The target is a DUF4440 domain-containing protein from Microbacterium.

Target sequence: MTPADLIERHVEAVLARIRADAQLSDDVFEGDVTGDPERYVNVWHDTGFFEPRSILGEHQDVDITFTIHSVGDNRWQATWVDGRVLAALNDVVLEVPGRRCWKLQPAGSQPVQKDDDVQPVKFFAVRRFVLHSTPKETP

Starting minibinder: MPELSPRRLEAVEAAARALERIGGGTGSAERALLFFLFYQPDDDDEAWREAARALGRSEEEVDRLYERLVARINPLTAEEFDEVERAAREALA

Here is the predicted structure of the unmutated complex.
């Protein structure tokens, strides 16, 4: 499994967790927002910070930072979306095949901001989580 | 100086009534903060000070009211949330 494939597995788990909220399910994106949704979640992630578990590099621990934008046409919508994202992810242990995931750790947030560089104007909140993931021990 | 316009006040009141109908219960401080959330002008450092002045509260109290309001709107379904927002928008039309 390549490092990129591993990161993708974790990203898919984060997306699935947010999409499990029926109030958000069809408006959760990874980087590229399609359509013209009134309100939505956009998930960004880094390329991971890898730490080998042995000097032979046989196992890899990874830290992945997710940056999540909660977006709406006004502050009220952005606030509501952000609150549901927090509820979906806070204190969650993700299920990723072959991995032991730790609780998502909050890594900062920003209050709702206006983005008037786009038309129509949007409002967004930013929330970050760090996911620590290690290989599952073999039986 | 930054006073609530009659139209903005009407929108705050409409949103507050909609929130009350769905079981939220809203006092005057929460109604003023709904104004902050809907019609806050540009993103500037003065926004929380304006909210505090409008509510007659410290900025720290406004932060706590905001957190309480978020906790009350977070469990709303999209339909319930849209009802509150629609009421506010109709008051502005």
């Amino acid at each position: 499994m390549t490092p990129a494939d591993l990161i993708e597995r974790h990203v898919e788990a984060v997306l699935a967790r947010i999409r499990a909220d029926a109030q958000l399910s069809d408006d959760v994106f990874e980087g590229d927002v399609t359509g013209d949704p009134e309100r939505y979640v956009n998930v960004w992630h880094d390329t991971g910070f890898f730490e080998p578990r042995s000097i032979l590099g046989e196992h890899q621990d990874v830290d992945i930072t997710f940056t999540i934008h909660s977006v709406g046409d006004n502050r009220w919508q952005a606030t509501w979306v952000d609150g549901r994202v927090l509820a979906a992810l806070n204190d969650v242990v993700l299920e990723v095949p072959g991995r032991r995931c730790w609780k998502l750790q909050p890594a900062g947030s920003q209050p709702v901001q206006k983005d008037d560089d786009v038309q129509p104007v949007k409002f967004f909140a930013v929330r970050r989580f760090v996911l620590h993931s290690t290989p599952k021990e073999t039986p | 100086m930054p006073e609530l316009s009659p139209r903005r006040l009407e929108a705050v009141e409409a949103a507050a009534r909609a929130l009350e109908r769905i079981g939220g219960g809203t006092g005057s401080a929460e109604r003023a903060l709904l104004f902050f959330l809907f019609y806050q002008p540009d993103d500037d450092d003065e926004a929380w000070r304006e909210a505090a002045r409008a509510l007659g509260r410290s900025e720290e109290e406004v932060d706590r009211l905001y957190e309480r309001l978020v906790a009350r709107i977070n469990p709303l379904t999209a339909e319930e949330f849209d009802e509150v927002e629609r009421a506010a928008r109709e008051a502005l039309a």

All structures and outcomes here are computed rather than measured, with each effect judged by comparing predicted interfaces.

The first candidate carries F81L and E85K, and predicted binding is greatly reduced. In the starting design, our template for now, F81 lies against target R39, W76, Q77 and W80, while E85 hydrogen-bonds to target N74 and Q77. The candidate cannot be placed reliably, so its own contacts are unknown.

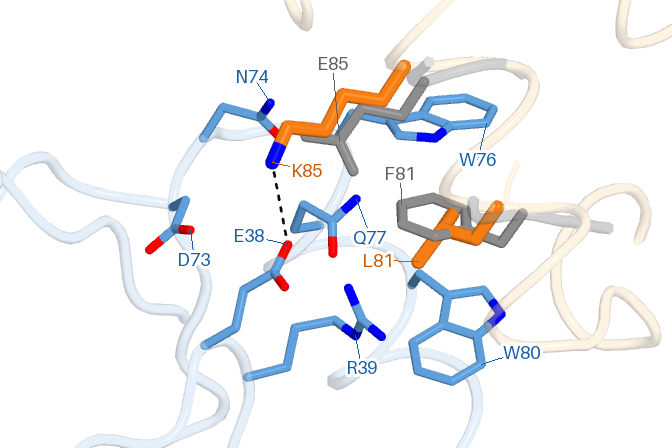
F81L and E85K near target E38, R39, W76 and Q77, with old side chains gray, new ones orange and target residues blue. Dashes in these pictures mark polar contacts in a single prediction; the text goes by what most predictions agree on, which may be fewer bonds.

With D43A and F81Y, the modelled interaction gets weaker, and the docking is uncertain. Loop residue D43 has no lasting contact to lose, so I suspect tyrosine's hydroxyl fits poorly where F81 meets the target's tryptophans.

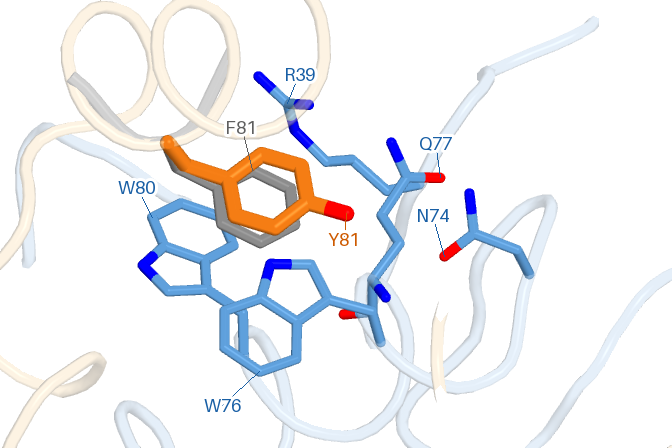
F81Y with target R39, W76, Q77 and W80.

L37V, L69N and L76Q give what is expected to be a much weaker binder, with no dependable placement. In the template, L37 rests on target W76, L69 grazes it, and the backbone of loop residue L76 hydrogen-bonds to target W80 and R84. Shrinking one leucine and making the others polar may erode this hydrophobic patch.

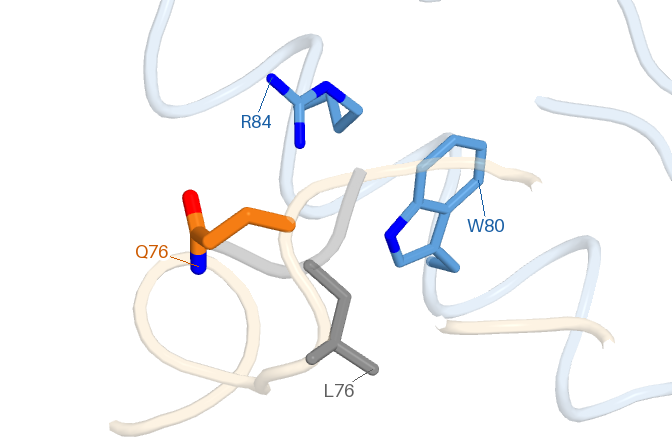
L76Q with target W80 and R84.

Pairing F81Y with E85K sharply reduces predicted binding, and no clear binding mode emerges. The drop exceeds that of the other F81Y candidate, hinting that lysine poorly replaces the hydrogen-bonding glutamate, even with target E38 nearby.

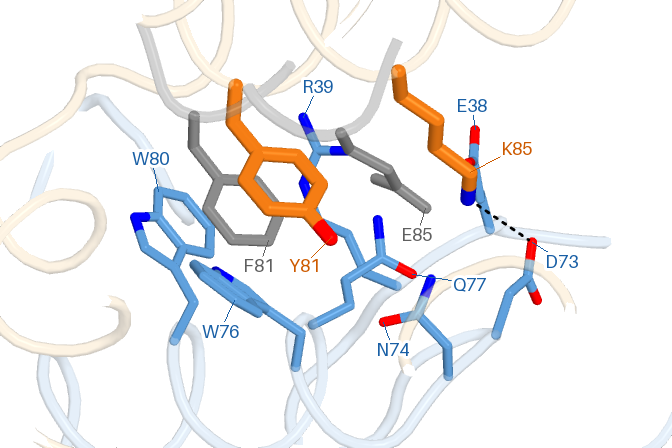
F81Y and E85K with target E38, R39, N74, W76 and Q77.

A candidate with F38L, Q40F and L76I is predicted to bind far more weakly. It gives up the F38 ring on target W76 and the Q40 amide that hydrogen-bonds to target R75, and branches the side chain at loop position 76. Without a trustworthy complex, I cannot apportion the damage.

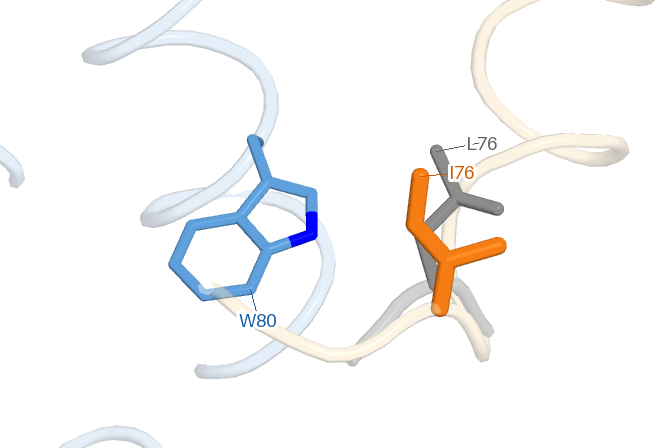
L76I beside target W80.

With D63E and N74V, the modelled interaction gets stronger. Position 63 stays clear of the target. On the binder's fourth helix, V74 forfeits asparagine's hydrogen bond to the target R84 backbone, but keeps its own backbone bond and nestles against R84 as well as G83. Nonpolar contact seems to suit this spot, although binder D44 also reaches target Q113. This becomes the template.

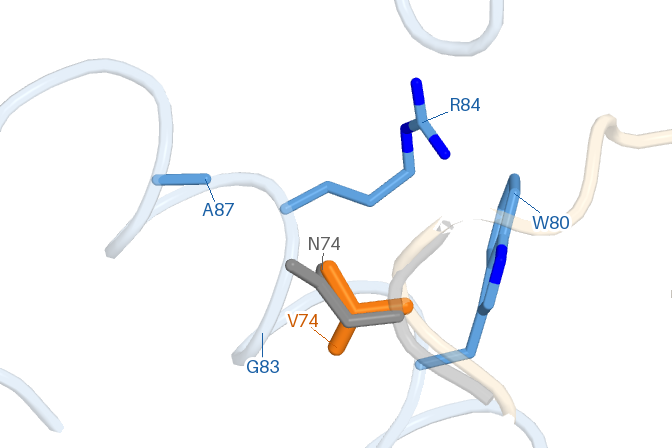
N74V with target W80, G83, R84 and A87.

D44E, Y66F and F81M improve predicted binding. E44 retains the salt bridge to target R75 but leaves Q113, and F66 lets go of target T79. On the fifth helix, M81 keeps target W76, Q77 and W80, adding contact with R39 and a backbone hydrogen bond to W76. Binder L37 and L76 also gain contacts with W76. Flexible methionine may let the surfaces settle together, though its share is not isolated. All three substitutions enter the template.

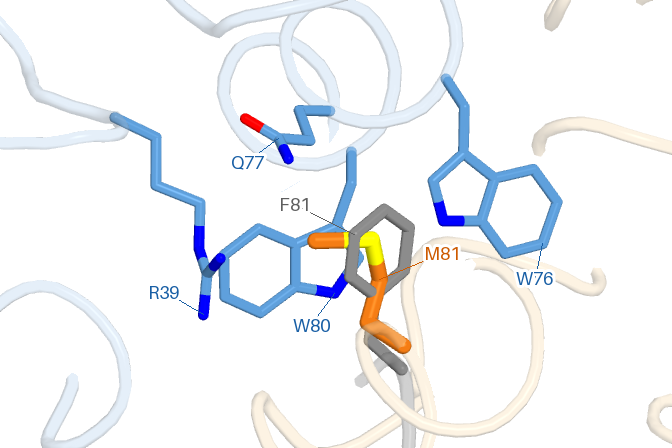
F81M with target R39, W76, Q77 and W80.

L37T, A78F and V84Q make the modelled interaction much weaker, leaving the binder's position unresolved. The template's L37 and V84 both cover target W76, where polar replacements probably serve poorly. A78 sits against target W80 with its backbone bonded to Q23, and may have no room for a ring.

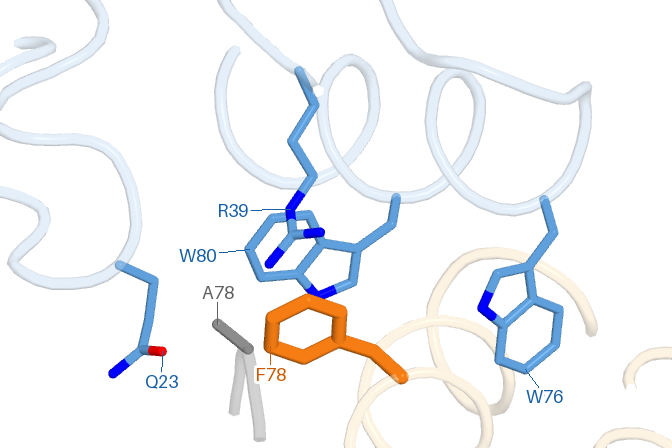
A78F, laid onto the template's pose, with target Q23, R39, W76 and W80.

For V74D with L76Y, predicted binding falls steeply and no reliable complex forms. Aspartate puts a charge where valine touches target G83 and R84, and tyrosine enlarges a loop residue lying against target W76. Either could disturb the backbone hydrogen bonds to R84.

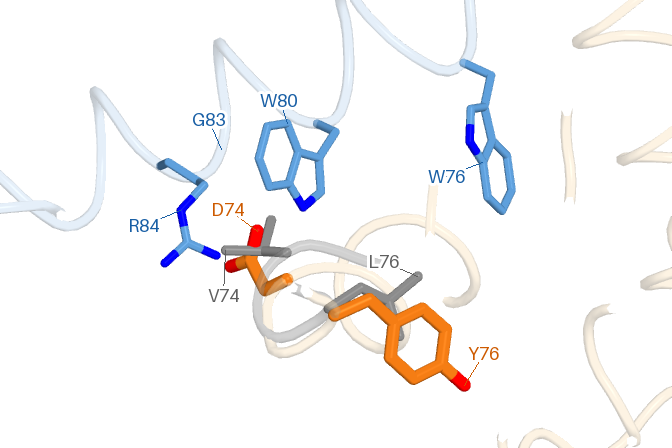
V74D and L76Y with target W76, W80, G83 and R84.

The combination of L37G, E44D and R89H is expected to be a weaker binder. Glycine only brushes target R75 and W76, losing leucine's packing and backbone bond, and M81 slips from target R39 and Q77. D44 still pairs with R75 and position 89 makes no steady contact, so the missing leucine is the likeliest cause.

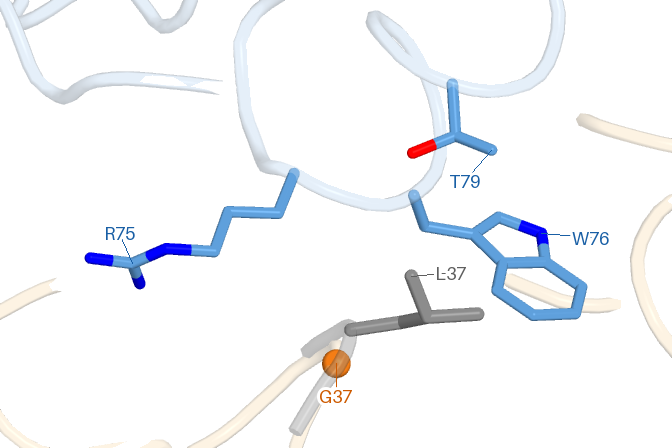
L37G with target R75, W76 and T79.

F66P, M81L and D82A reduce predicted binding substantially. Target R39 loses both its salt bridge with D82 and its contact with position 81, and the backbone bonds to target W76 disappear. Position 66 is off the interface, but proline could distort the fourth helix.

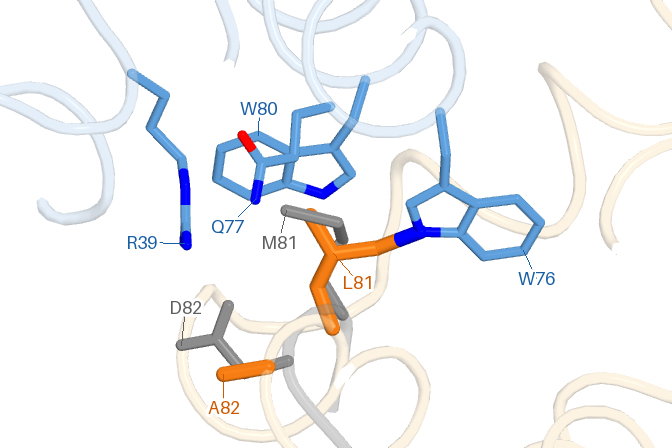
M81L and D82A with target R39, W76, Q77 and W80.

With E44D, I73Y and L76Y, the design is predicted to bind much more weakly. I73 spans target W76 and W80, whereas Y73 touches only W76. Y76 keeps its backbone bonds but leaves target W76, and D44 loses target R75. The rings may be too bulky for close packing around the tryptophans.

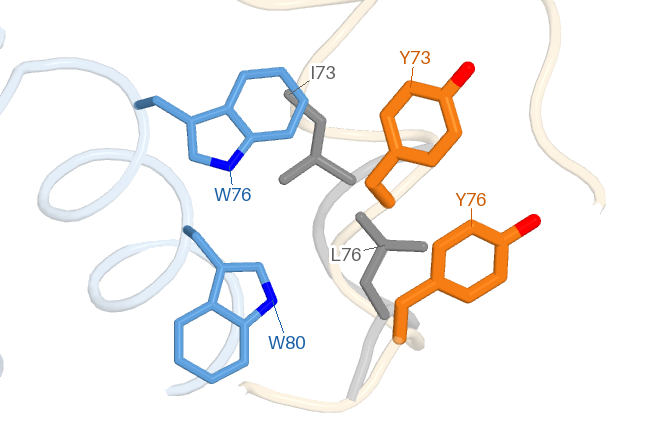
I73Y and L76Y with target W76 and W80.

The modelled interaction weakens with L19F, L37W and P75K. Position 19 is away from the target, and position 75 only skims target R84 before and after. W37 still touches target R75 but loses both packing and backbone bonding with W76, suggesting that leucine's size fits better.

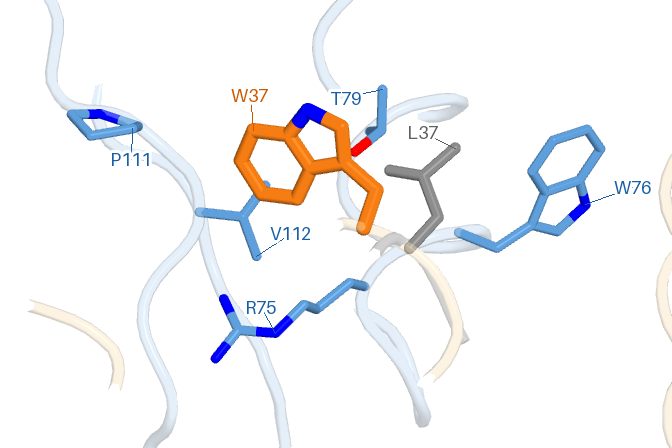
L37W with target R75, W76, T79, P111 and V112.

L19V, E44R and E85I cause a large drop in predicted binding. Position 19 again makes no contact. R44 exchanges the salt bridge with target R75 for a like charge. I85 touches target W76 and Q77 but cannot supply glutamate's hydrogen bonds to N74 and Q77, and binder L37 loosens its hold. Both acids were probably useful.

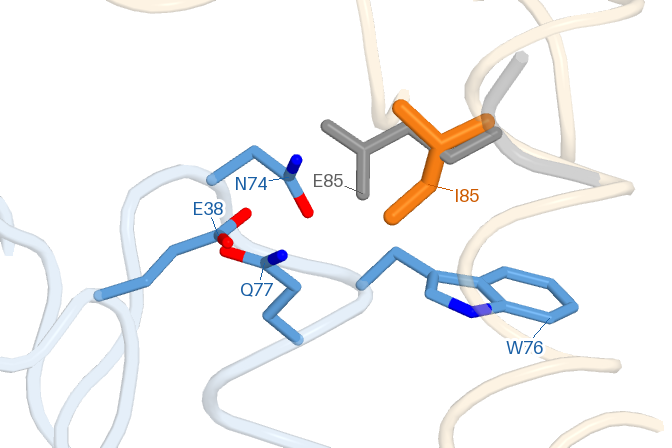
E85I with target E38, N74, W76 and Q77.

The candidate with L76M, E85D and A93R is predicted to bind more tightly. M76 preserves the backbone bonds to target W80 and R84 while leaving W76, and R93 has no steady partner. D85 keeps the hydrogen bonds to target N74 and Q77, and binder R89 gains a salt bridge with target E38. The shorter acid may make room for that pairing, though it remains near E38 itself. This is the new template.

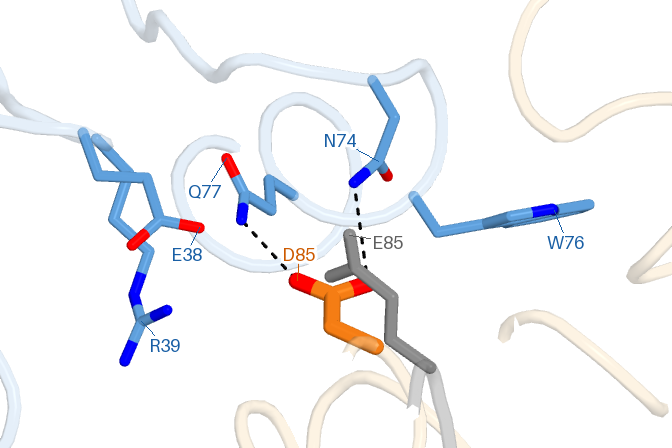
E85D with target E38, R39, N74, W76 and Q77.

F38A, E44D and M81F yield a much weaker modelled interaction. A38 still touches target W76, though with far less side chain to offer. D44 holds its salt bridge to target R75, while F81 loses methionine's contact with target R39.

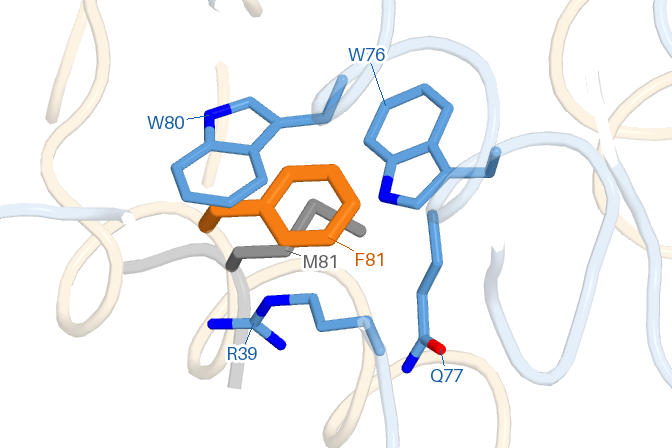
M81F with target R39, W76, Q77 and W80.

E44D and M81F alone also greatly reduce predicted binding, so the preceding loss does not require F38A. D44 still pairs with target R75 and F81 touches the same residues as methionine, so the contacts do not explain the result. E44D accompanied a milder loss earlier, which tentatively points to the rigid ring at 81.

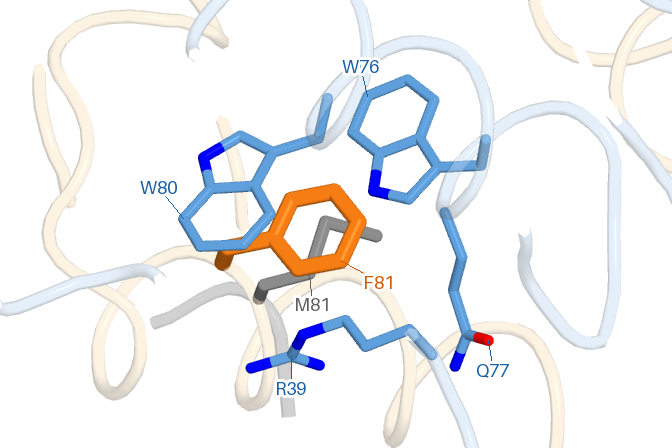
M81F among target R39, W76, Q77 and W80.

The best design carries D44E, D63E, Y66F, N74V, L76M, F81M, E85D and A93R. It is confidently modelled and expected to be a much stronger binder than the start.

Its sequence: MPELSPRRLEAVEAAARALERIGGGTGSAERALLFFLFYQPDDEDEAWREAARALGRSEEEVERLFERLVARIVPMTAEEMDEVDRAAREALR

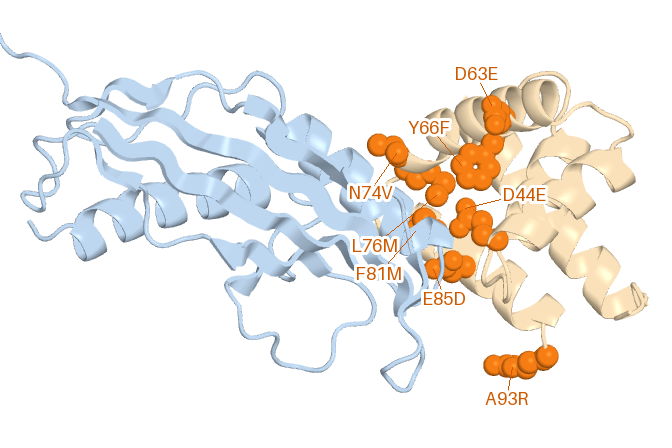
The final complex, with the target pale blue, the binder pale orange and side chains that differ from the start as orange spheres.

The predictions favor a hydrophobic surface fitted around target W76 and W80, built from binder F38, I73, a small A78 and a flexible M81, with leucine retained at 37. Beside it, they favor valine at binder 74 against target G83 and R84, and leucine or methionine at binder 76, whose backbone bonds to W80 and R84.

Around this core, the favored binder has acids at 42, 44 and 82, facing target K114, R75 and R39, with glutamate the apparent preference at 44. A short acid at 85 bonds to target N74 and Q77, and arginine at 89 meets target E38. Since substitutions came in groups, each preference is an inference. The predictions argue against large rings at binder 37, 73, 76, 78 and 81, polar replacements in the hydrophobic patch, and removing or reversing the negative charge at 44, 82 or 85.